User: The target is a DUF2262 domain-containing protein from Oscillospiraceae.

Target sequence: MGHFVSIRGWIECEEGDIIFIKEIMDNFCRNYTKHFIKEETKKLYQKGWQIPNEFINWSAYIFYGADIREYHTDFIKDQIIAIAASNKEIEGYFHVDDDEGNIKVSWKLYKGELIVSERK

Starting minibinder: SRREVILARVKSNPALSSMKELLKRYAGGDPEKVERALAIAYSSRDDDALEAAAREAGFSPSVTRAAKVLRRLFRRQ

A model of the two together, with the target as the first chain:
Amino acid sequence: MGHFVSIRGWIECEEGDIIFIKEIMDNFCRNYTKHFIKEETKKLYQKGWQIPNEFINWSAYIFYGADIREYHTDFIKDQIIAIAASNKEIEGYFHVDDDEGNIKVSWKLYKGELIVSERK
Amino acid sequence: SRREVILARVKSNPALSSMKELLKRYAGGDPEKVERALAIAYSSRDDDALEAAAREAGFSPSVTRAAKVLRRLFRRQ
């Protein structure tokens, strides 16, 4: 049994952000080489993204939910960092916990940054 | 050289490498535009400076947005 991290949360954006966010996600799946992640594994982890096909009024909410190998955390985290950096108006929040009790943090997208905070 | 430093940073960092490939696609594969955008992203102190340099260089909105991401990634070190 390996060390796993649970990543789950949401990103609030506008319709115009969706295309660029999808391109970041697709590009990371194709071109991310850190940790020698197999192509199949990257495709599996990307299934944790849930992107709406239609919008309700002016906002879109994108969700992520998956348990992944702890040593692959940066594959998802770096995507979220890139998404936050692409538009200061994008907001979001994620809970990130590991299965060994060593990691219990939040990731908050705010004003172009990803802010990591410990949770009690 | 500065160019060599930038390219080494990009090569060694998967997030920078990934975003450089997206930048290349937005730039239509133009290596001079990619090099200029990377240099602007590496040297700009904030988003306002980057936007001014991108406007002067005639960058599209897509190239500019990718450069903003690259600037933040360069600064994480």

Where does the binder sit?

Reply: On a mostly helical site, where target F20, I24, F28, I81, A82 and A85 offer nonpolar surface alongside charged D17, E23, R30 and K88. The binder meets it mainly with helices 2 and 5. All structures and effects here are computed predictions, not measurements. Each step mutates the best design so far, called the template.

User: Is S18N/Y26K predicted to improve on the starting design?

Reply: No, it is a step backward. On binder helix 2, S18 hydrogen-bonds to target N27 and N31, while Y26 rests against target F20 and E23. The variant cannot be placed reliably, so neither mutation can be singled out.

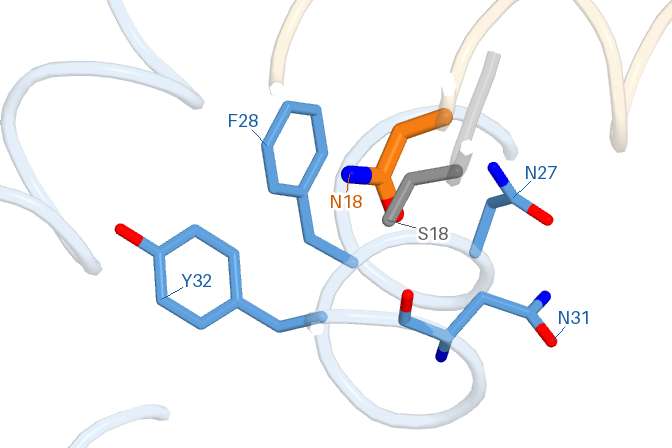
S18N near target N27, F28 and N31, with the old side chain gray, the new one orange and target residues blue. Throughout, dashed lines are the polar contacts of just the one model drawn; some don't hold up in repeat predictions, and the text doesn't count them.

User: Is S18N/R25E a poorer binder than the template?

Reply: No, it is predicted to bind better, and becomes the template. Binder N18 hydrogen-bonds to both the backbone and side chain of target N27. Binder R25 pairs with target E23 but sits near the positive target R30; E25 instead forms a salt bridge with R30. Turning repulsion into attraction plausibly helps, though the mutations arrive together.

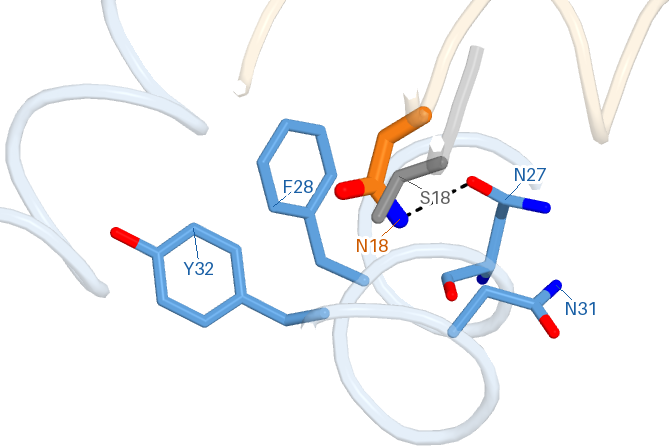
S18N beside target N27, F28, N31 and Y32.

User: Does R71G/L73D/R76K make the binder stickier?

Reply: No, it is modelled as far less sticky, with no dependable placement. On binder helix 5, R71 has no steady partner, L73 touches target A85, and R76 touches target E113. Aspartate may suit that nonpolar contact poorly, and glycine may weaken the helix.

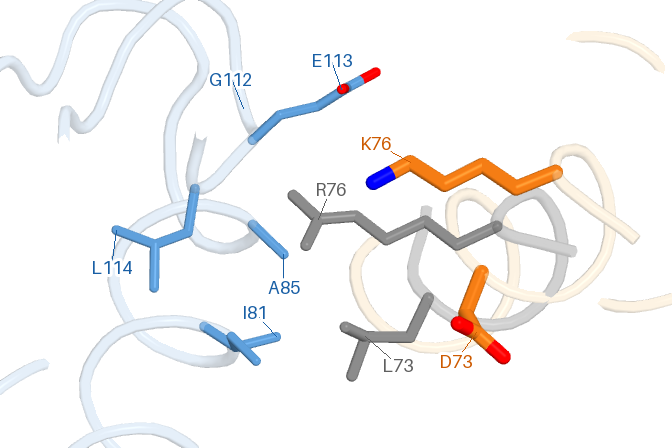
R76K and L73D overlaid on the template's pose, near target I81, A85 and E113.

User: Could Y26L/R72A cost the binder some grip?

Reply: Yes, the predicted grip loosens greatly, leaving the pose uncertain. Binder Y26 lies against target F20 and hydrogen-bonds to E23, while binder R72 hydrogen-bonds to the backbone of target A85 and S86. Neither new side chain can make those bonds, which may contribute.

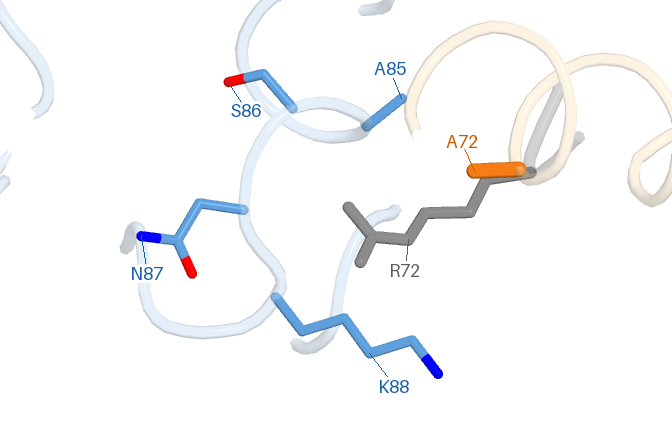
R72A beside target A85, S86 and K88.

User: Is P14F/D47H/R76I expected to be an improvement?

Reply: No, a large setback, without a clear binding position. Binder P14 nestles against target Y32, K34 and D78, where phenylalanine may be too bulky. The mutations also put at risk the salt bridge from D47, on binder helix 4, to target K88, and binder R76's contact with target E113.

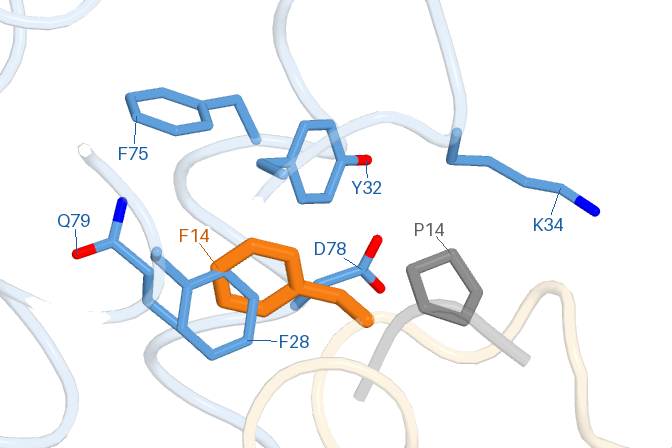
P14F overlaid on the template's pose, near target Y32, K34 and D78.

User: Does Y26H/A66D/V69L bind more poorly than the template?

Reply: Yes, far more poorly in the prediction, which yields no reliable pose. Binder Y26 and V69 both lean on target F20, and binder A66 grazes it. A charged aspartate beside that aromatic ring may be unfavorable, but the other replacements could also spoil the fit.

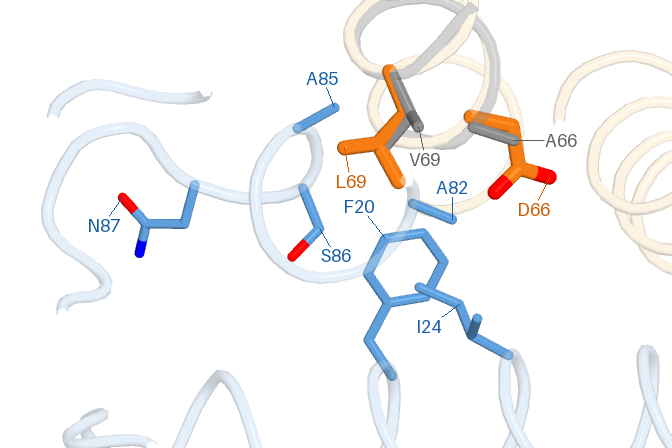
V69L and A66D overlaid on the template's pose, near target F20, A85 and S86.

User: Does S12L/M19G/L22Y make it stickier?

Reply: No, it is predicted to be much less sticky, and its placement is unresolved. Binder S12, on helix 1, has no lasting contact. Binder M19 touches target I24 and A82, and binder L22 touches target E23, I24 and N27. Glycine probably strips away packing, while tyrosine may crowd its neighbors.

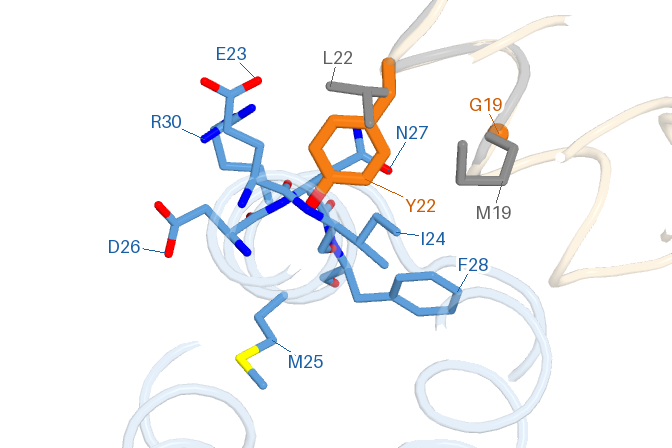
L22Y and M19G overlaid on the template's pose, near target E23, I24 and N27.

User: Could V69W loosen the grip?

Reply: Yes, the computed grip loosens sharply. Binder V69 fits against target F20, A85 and S86, whereas the tryptophan variant finds no convincing pose. This mutation stands alone, suggesting that the spot lacks room for a large ring.

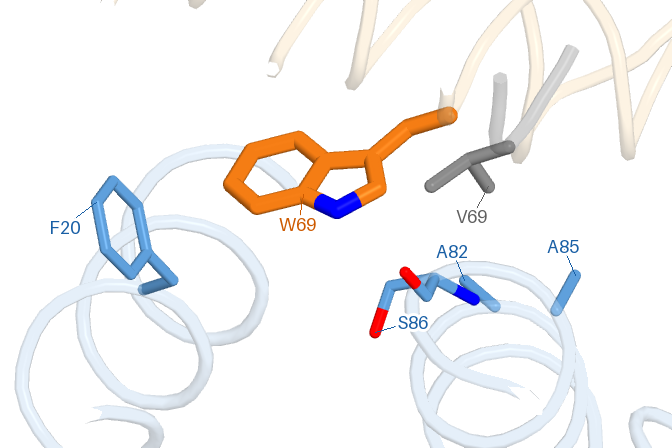
V69W beside target F20, A82, A85 and S86.

User: Is A15W/N18D/E21D predicted to beat the template?

Reply: No, it falls far behind, with no trustworthy pose. Binder A15 brushes target F28, D78 and I81, where tryptophan may not fit. Aspartate at binder 18 lacks the amide that can donate hydrogen bonds to target N27, and at binder 21 it shortens the reach toward target N31.

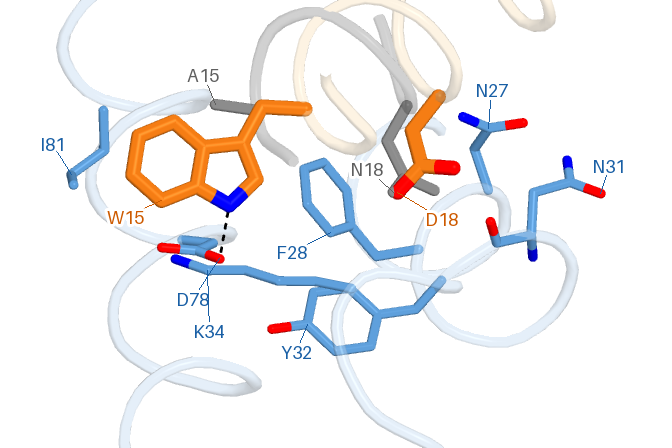
N18D and A15W near target N27, F28, D78 and I81.

User: Is P14A/A15V/E21N a poorer binder?

Reply: No, it is predicted to bind far better, and becomes the template. Binder V15 settles against target D78, I81 and A82, where alanine only skims the surface. Binder A14 keeps target K34 but gives up Y32 and D78, and binder N21 retains target N31. Valine filling spare space is a plausible explanation, though its effect is not isolated.

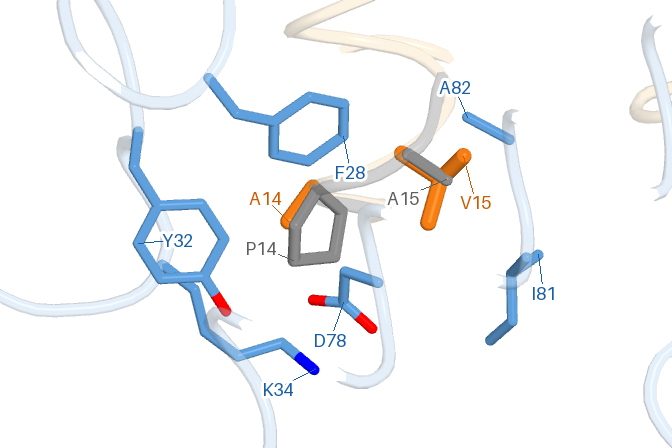
P14A and A15V near target K34, D78, I81 and A82.

User: Does V69T make the binder stickier?

Reply: Yes, it is modelled as stickier, and is carried forward. Binder T69 keeps target A85 and S86 but leaves F20, which binder L22 now touches. Threonine is about valine's size and may suit the partly polar surroundings, although no new hydrogen bond appears to explain the gain.

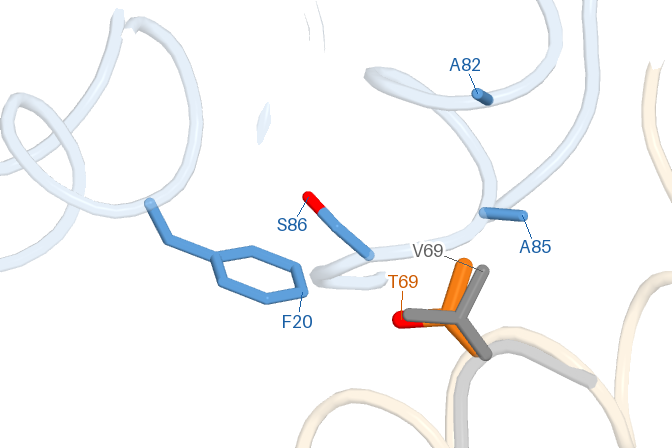
V69T beside target F20, A85 and S86.

User: Could L22Y/R65P cost some grip?

Reply: Yes, much of the predicted grip goes, along with any clear pose. Binder L22 sits among target F20, E23, I24 and N27, where tyrosine may again be oversized. Binder R65 touches target F20 and forms a salt bridge with D17; proline cannot make that bridge and may distort helix 5.

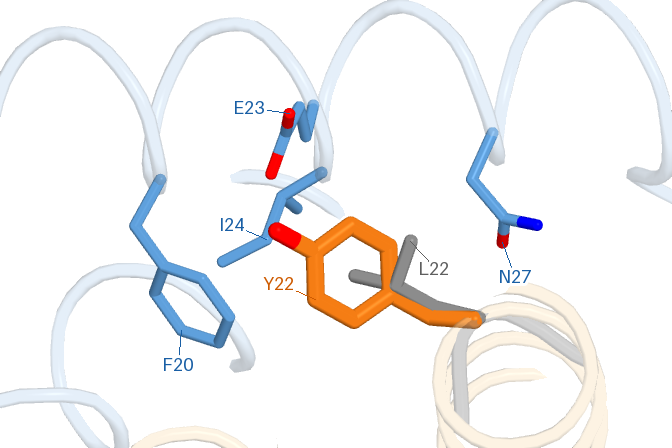
L22Y overlaid on the template's pose, near target F20, E23, I24 and N27.

User: Is Y26W/R72E/R76N expected to improve on the template?

Reply: No, it is a large step backward and cannot be positioned with confidence. Binder Y26 hydrogen-bonds to target E23, and binder R72 and R76 to the backbone of target A85 and G112, respectively. Glutamate could ease repulsion with target K88, but disrupting those bonds may outweigh that.

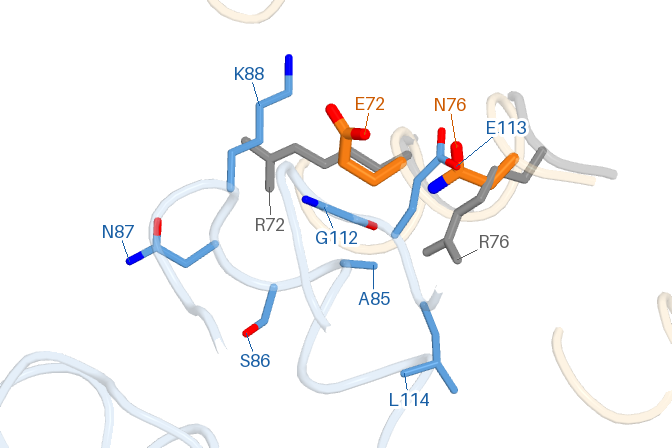
R72E and R76N overlaid on the template's pose, near target A85, K88, G112 and E113.

User: Is K20A/Y26K/A66V a poorer binder?

Reply: No, it is predicted to be better, and becomes the template. Binder K26 forms a salt bridge with target E23, giving up tyrosine's contact with F20. Binder V66 now rests on target F20, which alanine only grazes. Binder position 20 has no steady contact either way. Y26K is also part of the first step's setback, so context probably matters: here V66 covers the ring, and binder R25 is no longer there to pair with target E23.

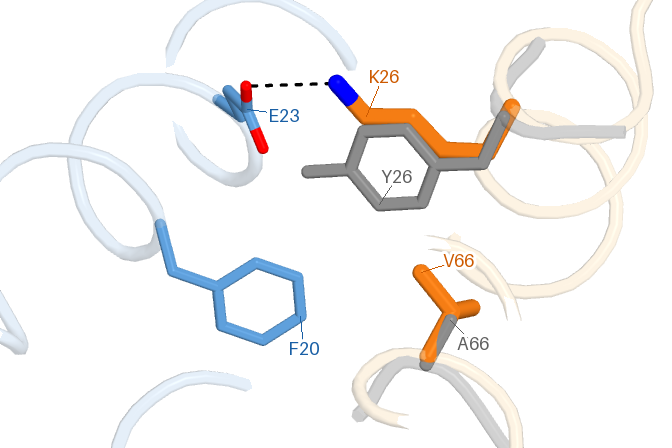
Y26K and A66V beside target F20 and E23.

User: Does L22G/V66I make it stickier?

Reply: No, it is computed to be less sticky. Binder L22 touches target F20 and N27, whereas glycine scarcely reaches N27. Binder I66 keeps valine's contact with target F20, so the missing leucine seems the likelier cause.

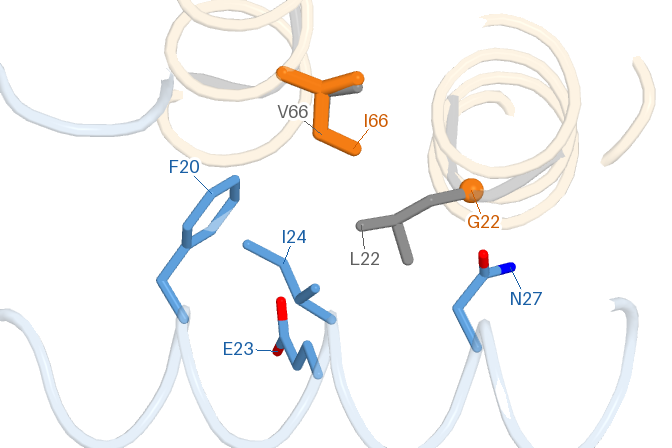
L22G and V66I near target F20, I24 and N27.

User: Could R65Q/V66I weaken the grip?

Reply: No, the predicted grip stays about the same, and the template is kept. Both binder positions still touch target F20. The salt bridge to target D17 disappears, while binder N21 gains a hydrogen bond to target N31. That bridge therefore looks dispensable here, and isoleucine seems tolerated.

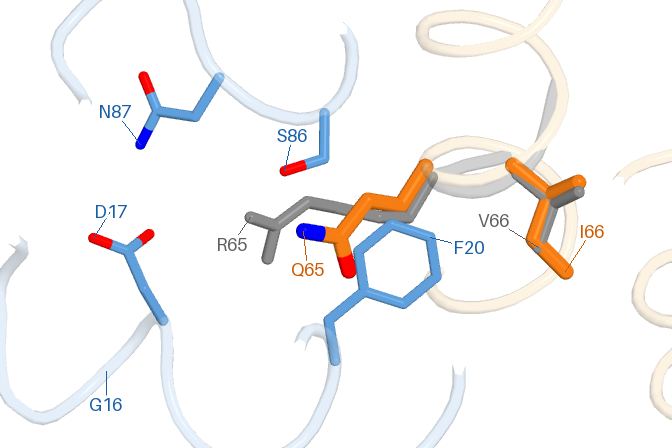
R65Q and V66I near target D17, F20 and S86.

User: Which design is best overall?

Reply: The one carrying P14A/A15V/S18N/K20A/E21N/R25E/Y26K/A66V/V69T. It is predicted to bind far better than the start, with a confidently modelled interface.

Its sequence: SRREVILARVKSNAVLSNMANLLKEKAGGDPEKVERALAIAYSSRDDDALEAAAREAGFSPSVTRVAKTLRRLFRRQ

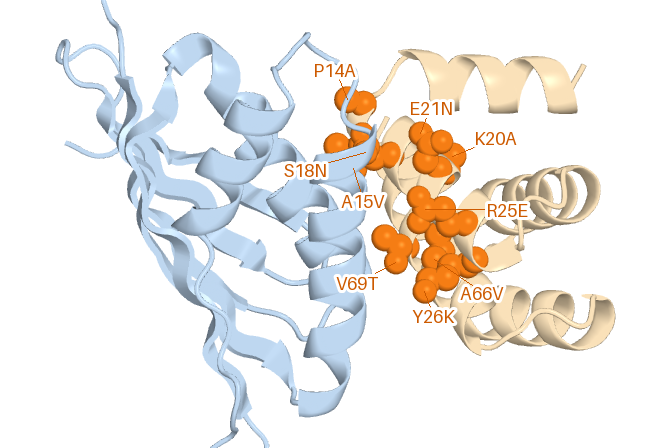
The final complex, with the target pale blue, the binder pale orange and side chains that differ from the start as orange spheres.

User: What does this target want from a binder?

Reply: The predictions favor moderately sized nonpolar side chains: binder V15 against target I81 and A82, binder M19 against target I24 and A82, and binder L22 and V66 against target F20. At binder 69, they favor compact threonine against target A85 and S86.

Around these, they favor matched polar partners: binder N18 with target N27, binder E25 with target R30, binder K26 with target E23 in the company of V66, and binder R72 with the backbone of target A85.

They disfavor tryptophan at binder 69, the only position mutated alone. Less certainly, they argue against large rings at binder 14, 15 and 22, aspartate at 66 or 73, losing the arginines at 72 and 76, and introducing glycine or proline into the contacting helices.